Interviewer: We start with an antibody Fv against a YlxR domain-containing protein from Campylobacterota.

The target is: MKKNEPIRMCISCRTRKPQKSLIRLQHNNSTIVPFKGIGRSFYVCRECSLIEKKLRGLVKRFSLNDEAKEQLIQYLEGVR

The starting design is: VH: EVQLVQSGAEVKKPGASVKVSCKASGYTFTDYFTHWVRQAPGQGLEWMGRIYILEGTTNYAQKFQGRVTMTRDTSISTAYMELSRLRSDDTAVYYCARARLMYWGQGTLVTVSS VL: QSVLTQPPSVSEAPRQRVTISCSGSSSIIRKRDVHWYQQLPGKAPKLLIYYDDERPAGVSDRFSGSKSGTSASLAISGLQSEDEADYYCAASDRRLGHVVFGGGTKLTVL

Predicted starting complex, target first:
């Protein structure tokens, strides 16, 4: 692990990890999208992104409708 | 209203290749995977693979690995599936679908005969 | 041979209830999202149930899904002639992205 890499917390499991190992997201207009460079962001670890209970938690936390939930799931499955 | 409109029916000889197109409208094309599923006459559904439109990354069913190529052109919101070295048992209707297979194209019949 | 097993056909009288089973290993059924599709003759498949038991908008509440252990089920109540179709279960692997379909079940309303 490189020195000086920021450490951030996964919003779902609260584990602290290097920022580059986490999926960086932002809440915008009742959707969750990849961070666009402006505004407040949050992070999800790759392990939590695969767990249905954790994904339901995000849906409830941000009041996502069915389309926004599906967009989030597609993005989380698509990131490398 | 989400729509997926596929290219027309094709007749091919064994050994040829086919490329089916799937034009998406009514949604942000890059936000979703596009899947390809086929159905031989009188048979069940068979998943072939998917492509994450934003990144162009693919996952193929093992049966088709090495013969299938899935691509997209985001400038015209179109996904493609190409199947090479066709044989008679590749005769099927080929469908594109948006993930979770909620929205489906109308299907493209590909007939492989000598 | 499919990893997910469905009966090839089922039949039931109008206005009655039918269930269609989808059996697989516990690692597939318990650990993956199960979805159900209806395919009317000559048509593309239509999603009926996703995430085991959720109905998409526009799908009648006559359709319901459940799963337990090594089996998932689609139930259709108040059978109508329009329900005659092929029905497929599917399991999706969120980690690997692969989808597996059951062999399909032809429903006849007698």
């Amino acid at each position: 692990m490189k020195k000086n890499e920021p450490i951030r917390m996964c919003i779902s499991c609260r584990t602290r990890k290097p920022q580059k190992s986490l999926i960086r997201l932002q809440h915008n207009n009742s959707t969750i999208v990849p961070f666009k460079g402006i505004g407040r962001s949050f992070y999800v670890c790759r392990e939590c992104s695969l767990i249905e209970k954790k994904l339901r938690g995000l849906v409830k936390r941000f009041s996502l409708n069915d389309e926004a939930k599906e967009q989030l799931i597609q993005y989380l499955e698509g990131v490398r | 209203e989400v729509q997926l409109v596929q290219s027309g029916a094709e007749v091919k000889k064994p050994g040829a290749s086919v490329k089916v197109s799937c034009k998406a409208s009514g949604y942000t094309f890059t936000d979703y995977f596009t899947h390809w599923v086929r159905q031989a006459p009188g048979q069940g559904l068979e998943w072939m693979g998917r492509i994450y439109i934003l990144e162009g990354t693919t996952n193929y069913a093992q049966k088709f690995q090495g013969r299938v190529t899935m691509t997209r052109d985001t400038s015209i919101s179109t996904a493609y599936m190409e199947l090479s070295r066709l044989r008679s048992d590749d005769t099927a209707v080929y469908y594109c679908a948006r993930a979770r297979l909620m929205y489906w194209g109308q299907g493209t019949l590909v007939t492989v005969s000598s | 041979q499919s990893v997910l097993t469905q009966p090839p056909s089922v039949s039931e009288a109008p206005r009655q209830r039918v269930t269609i089973s989808c059996s697989g290993s516990s690692s597939i059924i318990r650990k993956r999202d199960v979805h159900w599709y209806q395919q009317l003759p000559g048509k593309a498949p239509k999603l009926l149930i996703y995430y085991d038991d959720e109905r998409p908008a526009g799908v009648s509440d006559r359709f319901s899904g459940s799963k337990s252990g090594t089996s998932a089920s689609l139930a259709i109540s108040g059978l109508q002639s329009e329900d005659e179709a092929d029905y497929y279960c599917a399991a999706s692997d969120r980690r690997l992205g692969h989808v597996v379909f059951g062999g399909g079940t032809k429903l006849t309303v007698l």

How does it sit?

Designer: All structures and binding outcomes here are computed, and none has been measured. H: and L: mark the antibody's heavy and light chains, target residues have no prefix, and numbering is sequential along each chain.

The heavy chain covers the target's C-terminal helix. H:Y32, H:F33 and H:Y52 lie along Q71, Q74, Y75, E77 and G78, while H:R98, H:R100 and H:R50 form salt bridges with the acidic residues E67, E70 and E77. The light chain also meets this helix and reaches L50 and E52.

Interviewer: Does H:F33I tend to improve or spoil binding?

Designer: It is predicted to spoil it badly. The CDR-H1 phenylalanine rests against Q74, E77 and G78, and the variant cannot be placed reliably. A branched side chain probably cannot replace that broad ring against the helix.

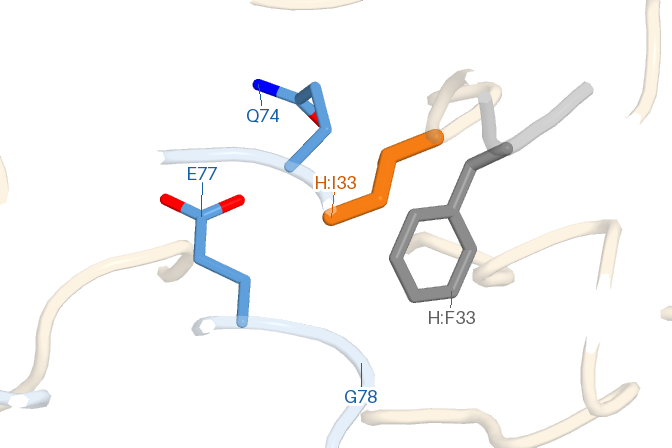
H:F33I beside Q74, E77 and G78, with the old side chain gray, the new one orange and target residues blue. The close-ups each come from a single predicted structure, whose polar contacts are dashed; the text follows the consensus of the predictions, so the two can differ.

Interviewer: Should H:T57D go into affinity maturation?

Designer: No, predicted binding falls sharply. This CDR-H2 threonine only grazes G78, and the variant has no dependable pose, so contacts explain little. Added negative charge may be unwelcome near an acidic helix.

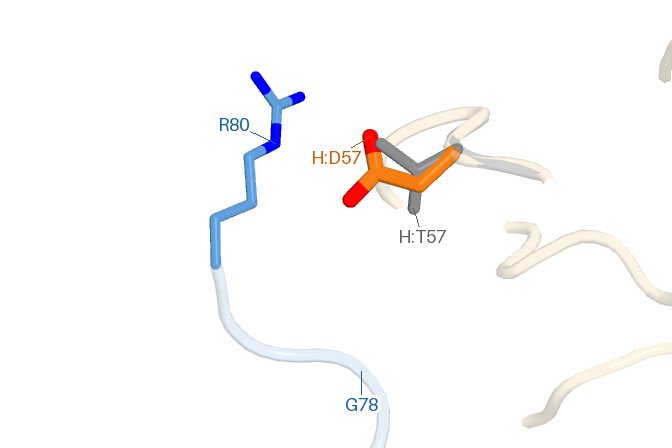
H:T57D laid onto the parent's pose, near G78 and R80.

Interviewer: Characterise the binding outcome of H:R100H.

Designer: Essentially unchanged in the prediction. In CDR-H3, histidine trades salt bridges with E70 and E77 for hydrogen bonds to E70 and Q74, which may compensate. The parent sequence keeps arginine.

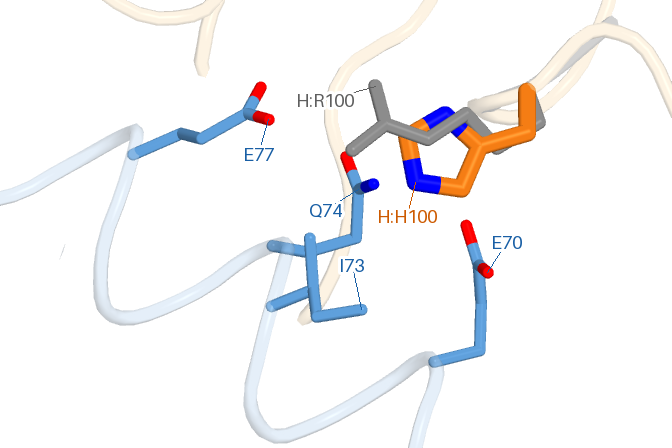
H:R100H with E70, I73, Q74 and E77.

Interviewer: Does H:Y52N help or hurt?

Designer: It is expected to hurt binding. The CDR-H2 tyrosine covers Y75 and G78, and with asparagine the complex becomes uncertain. A small polar group probably leaves that surface poorly covered.

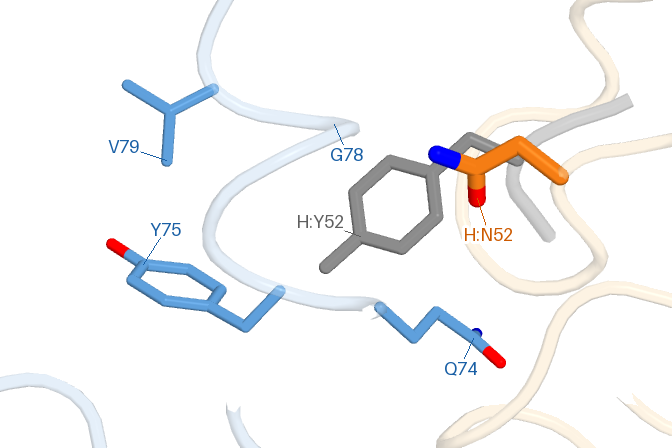
H:Y52N with Q74, Y75, G78 and V79.

Interviewer: Is H:A99I worth including?

Designer: It is optional, as predicted binding hardly moves. This CDR-H3 position shifts its packing from Q74 to E70, apparently an even exchange, and alanine stays.

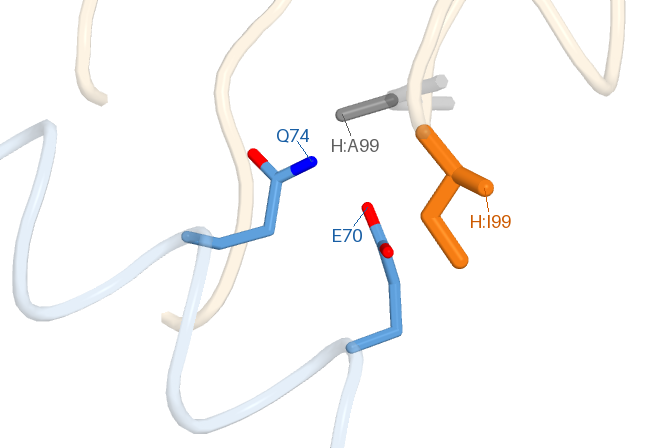
H:A99I with E70 and Q74.

Interviewer: What is the outcome of H:E55N?

Designer: Improved predicted binding, so it enters the parent sequence. The CDR-H2 glutamate merely brushes G78, whereas asparagine hydrogen-bonds to its backbone. An amide can donate a bond that a carboxylate cannot, and shedding negative charge may also help. Nearby, H:Y52 takes over packing against Q74 from H:F33.

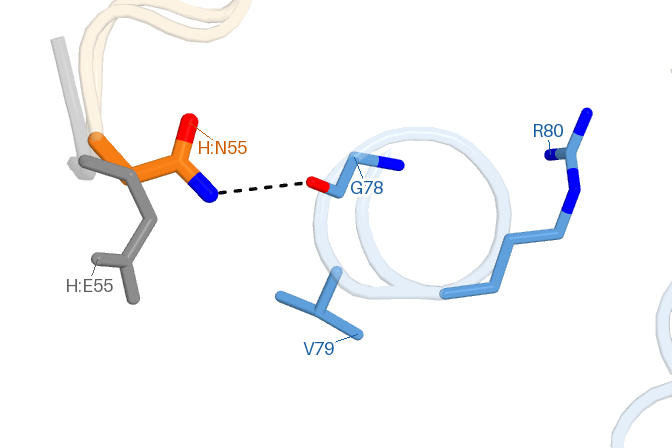
H:E55N with G78, V79 and R80.

Interviewer: Does H:Y52F improve or spoil binding?

Designer: Neither, by the prediction. Without its hydroxyl, the ring still covers G78 and moves from Q74 to Y75, suggesting that the hydroxyl is dispensable. The parent sequence is unchanged.

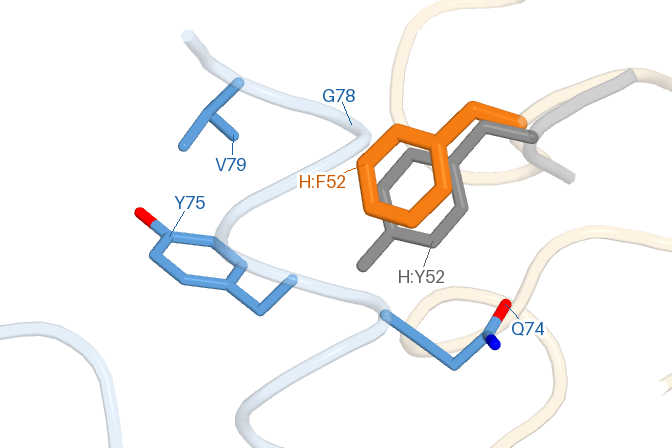
H:Y52F with Q74, Y75, G78 and V79.

Interviewer: Should H:Y32F go forward?

Designer: Modelled binding seems unaffected, so it is left out. This CDR-H1 ring loses its hydrogen bond to E67 but stays against Q71 and Q74 and adds E70. A salt bridge gained between H:R98 and E67 may help offset the loss.

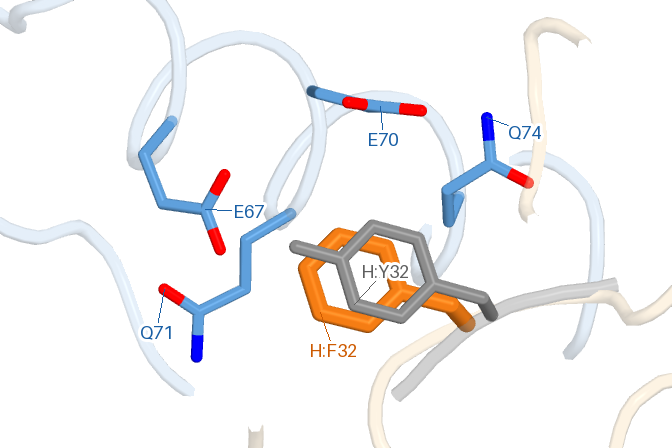
H:Y32F with E67, E70, Q71 and Q74.

Interviewer: Characterise the outcome of H:Y52H.

Designer: Impaired binding is predicted. Histidine keeps the packing against Q74 and G78 and bonds to the Q74 backbone, and the CDR-H1 backbone also gains bonds to Q74. However, H:Y32 loses its packing on Q74, as does H:F33 on G78. The extra hydrogen bonds apparently do not repay the disturbed aromatic contacts.

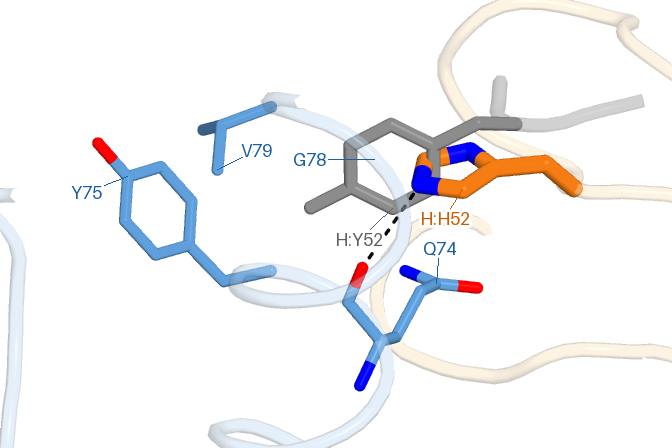
H:Y52H with Q74, Y75, G78 and V79.

Interviewer: Does H:D31M tend to strengthen or weaken binding?

Designer: It strengthens predicted binding and joins H:E55N in the parent sequence. The CDR-H1 aspartate makes only glancing contact with Q71 and Q74. Methionine lies against Q71 and Y75 and reaches P34 on a target strand. Its long, nonpolar side chain plausibly suits the proline and tyrosine rings better than a short acid does.

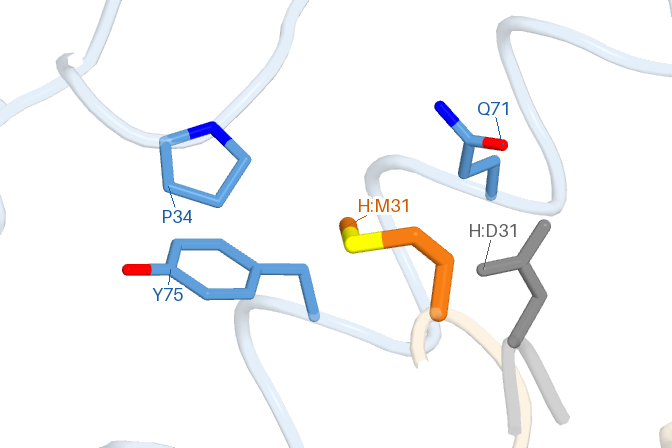
H:D31M with P34, Q71 and Y75.

Interviewer: Does H:R100V belong in affinity maturation?

Designer: It is optional, with computed binding about level, and is not kept. The salt bridges to E70 and E77 disappear, but valine rests on E70 and bonds to it through its own backbone. As with histidine, positive charge here seems unnecessary.

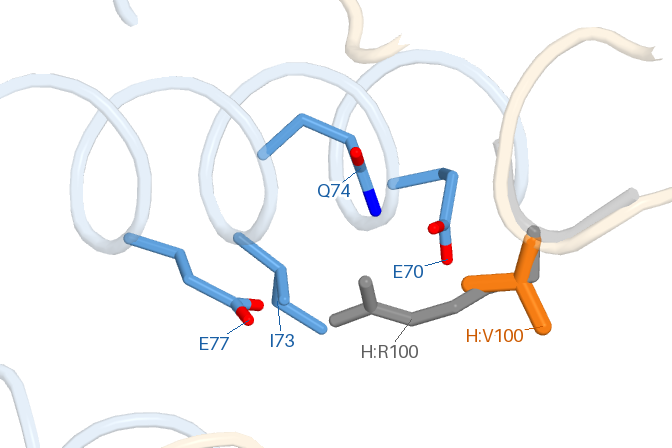
H:R100V with E70, I73, Q74 and E77.

Interviewer: How does H:Y32S fare?

Designer: Predicted binding is greatly impaired. Tyrosine bonds to E67 and covers Q71 and Q74, while serine scarcely reaches Q74. The H:R98 salt bridge to E67 also goes. Since phenylalanine is tolerated, the ring is probably what matters.

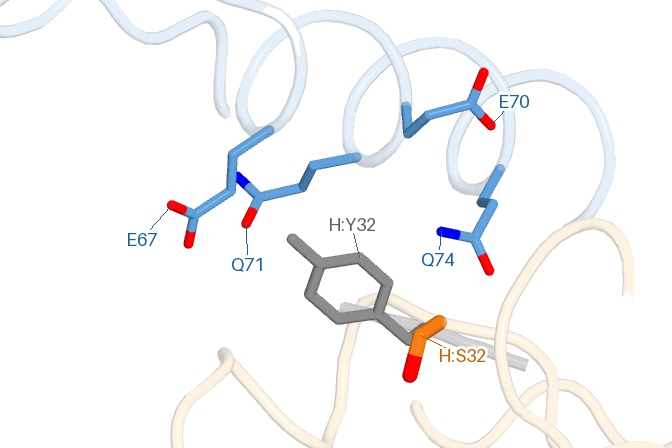
H:Y32S with E67, E70, Q71 and Q74.

Interviewer: Does L:R95Y help or harm binding?

Designer: It is predicted to do neither. This CDR-L3 position exchanges a backbone hydrogen bond to R80 for packing against the target's L50. Neither contact seems preferable, and arginine stays.

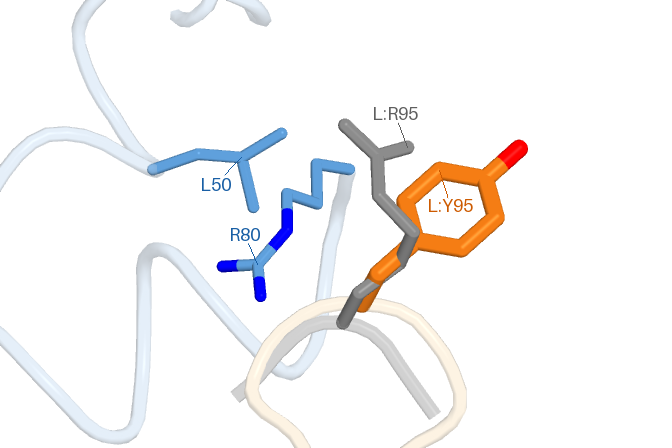
L:R95Y with target residues L50 and R80.

Interviewer: Should L:Y51L be included?

Designer: There is no need, since expected binding is similar. The CDR-L2 tyrosine hydrogen-bonds to E70, whereas leucine leans on E52. Elsewhere, H:Y32 switches its bond from E67 to Q71, H:M31 leaves P34 and H:R98 loses E67. The contacts do not explain why this costs so little.

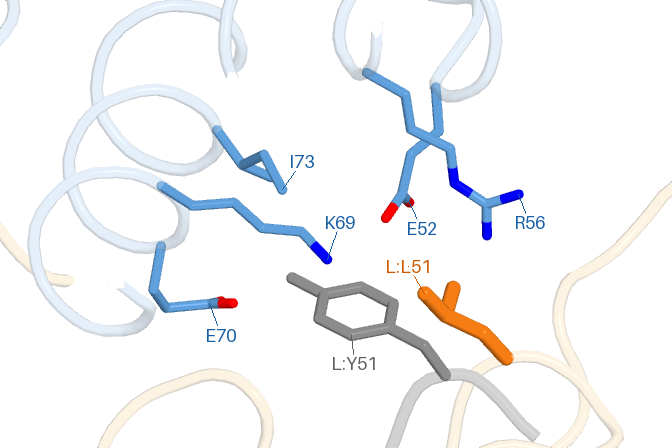
L:Y51L with E52, R56, K69, E70 and I73.

Interviewer: Describe the outcome of H:A99T.

Designer: Weaker predicted binding. Alanine now only skims E70 and Q74, and threonine presses against Q74, but H:Y32 and H:R98 lose their bonds to E67 and H:M31 leaves P34. Similar losses are tolerated with L:Y51L, and bulkier isoleucine is tolerated here in the starting design. Threonine's polarity or the changed background may be responsible.

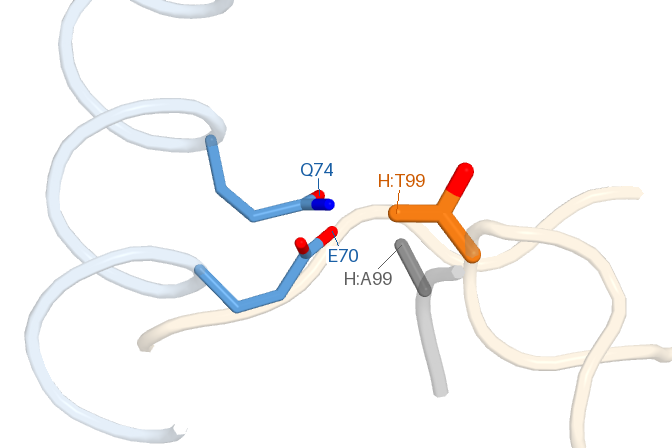
H:A99T with E70 and Q74.

Interviewer: On the current parent sequence, does H:Y52F improve or spoil binding?

Designer: It improves predicted binding and is kept. Tyrosine contacts Q74, Y75 and G78, while phenylalanine settles on Y75, G78 and V79, and H:M31 gains V33. The only sequence difference from the earlier, neutral variant is H:D31M, so the two nonpolar side chains may cooperate around Y75.

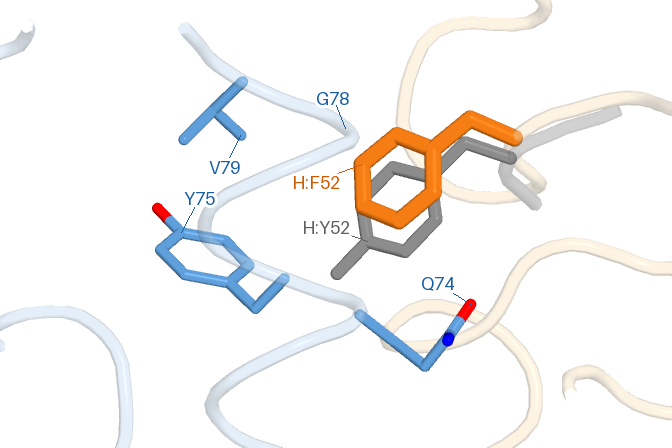
H:Y52F beside Q74, Y75, G78 and V79.

Interviewer: Should L:R95F go into affinity maturation?

Designer: It is optional, as modelled binding seems unaffected, and it is not adopted. Arginine now hardly meets R80, and phenylalanine finds no consistent partner. This position appears peripheral.

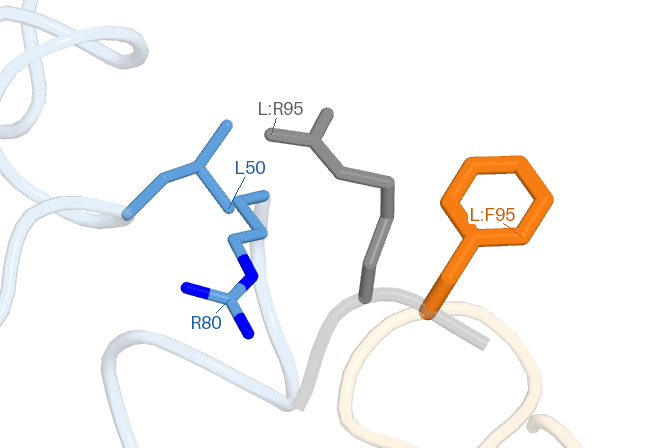
L:R95F with target residues L50 and R80.

Interviewer: Which design is best overall?

Designer: H:D31M/H:Y52F/H:E55N, which has a confidently modelled interface and far better predicted binding than the start.

Its sequence is: VH: EVQLVQSGAEVKKPGASVKVSCKASGYTFTMYFTHWVRQAPGQGLEWMGRIFILNGTTNYAQKFQGRVTMTRDTSISTAYMELSRLRSDDTAVYYCARARLMYWGQGTLVTVSS VL: QSVLTQPPSVSEAPRQRVTISCSGSSSIIRKRDVHWYQQLPGKAPKLLIYYDDERPAGVSDRFSGSKSGTSASLAISGLQSEDEADYYCAASDRRLGHVVFGGGTKLTVL

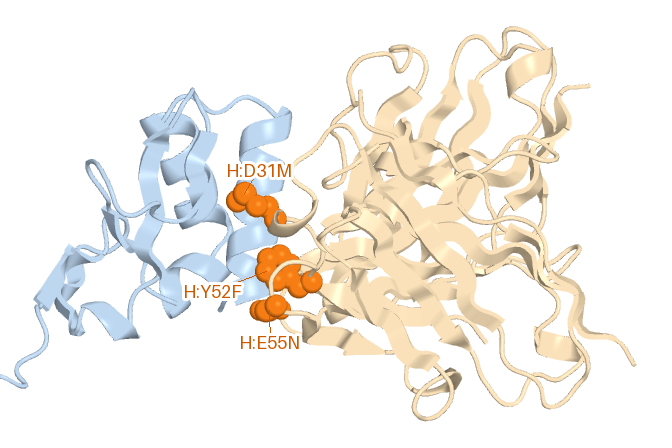
The final complex, with the target pale blue, the binder pale orange and the H:D31M/H:Y52F/H:E55N side chains as orange spheres.

Interviewer: What does this target want from a binder?

Designer: The predictions favor aromatic rings along its helix: tyrosine or phenylalanine at H:32 over Q71 and Q74, and phenylalanine at H:33 over E77 and G78. They favor methionine at H:31 reaching V33, P34 and Y75, paired with phenylalanine at H:52 against Y75, G78 and V79. Asparagine at H:55 adds a bond to the G78 backbone.

Arginines at H:50, H:98 and H:100 meet the target's glutamates, although H:100 tolerates substitution, as do L:51 and L:95. The predictions argue against giving up the rings at H:32 or H:33, and against smaller polar residues at H:52, aspartate at H:57 and threonine at H:99.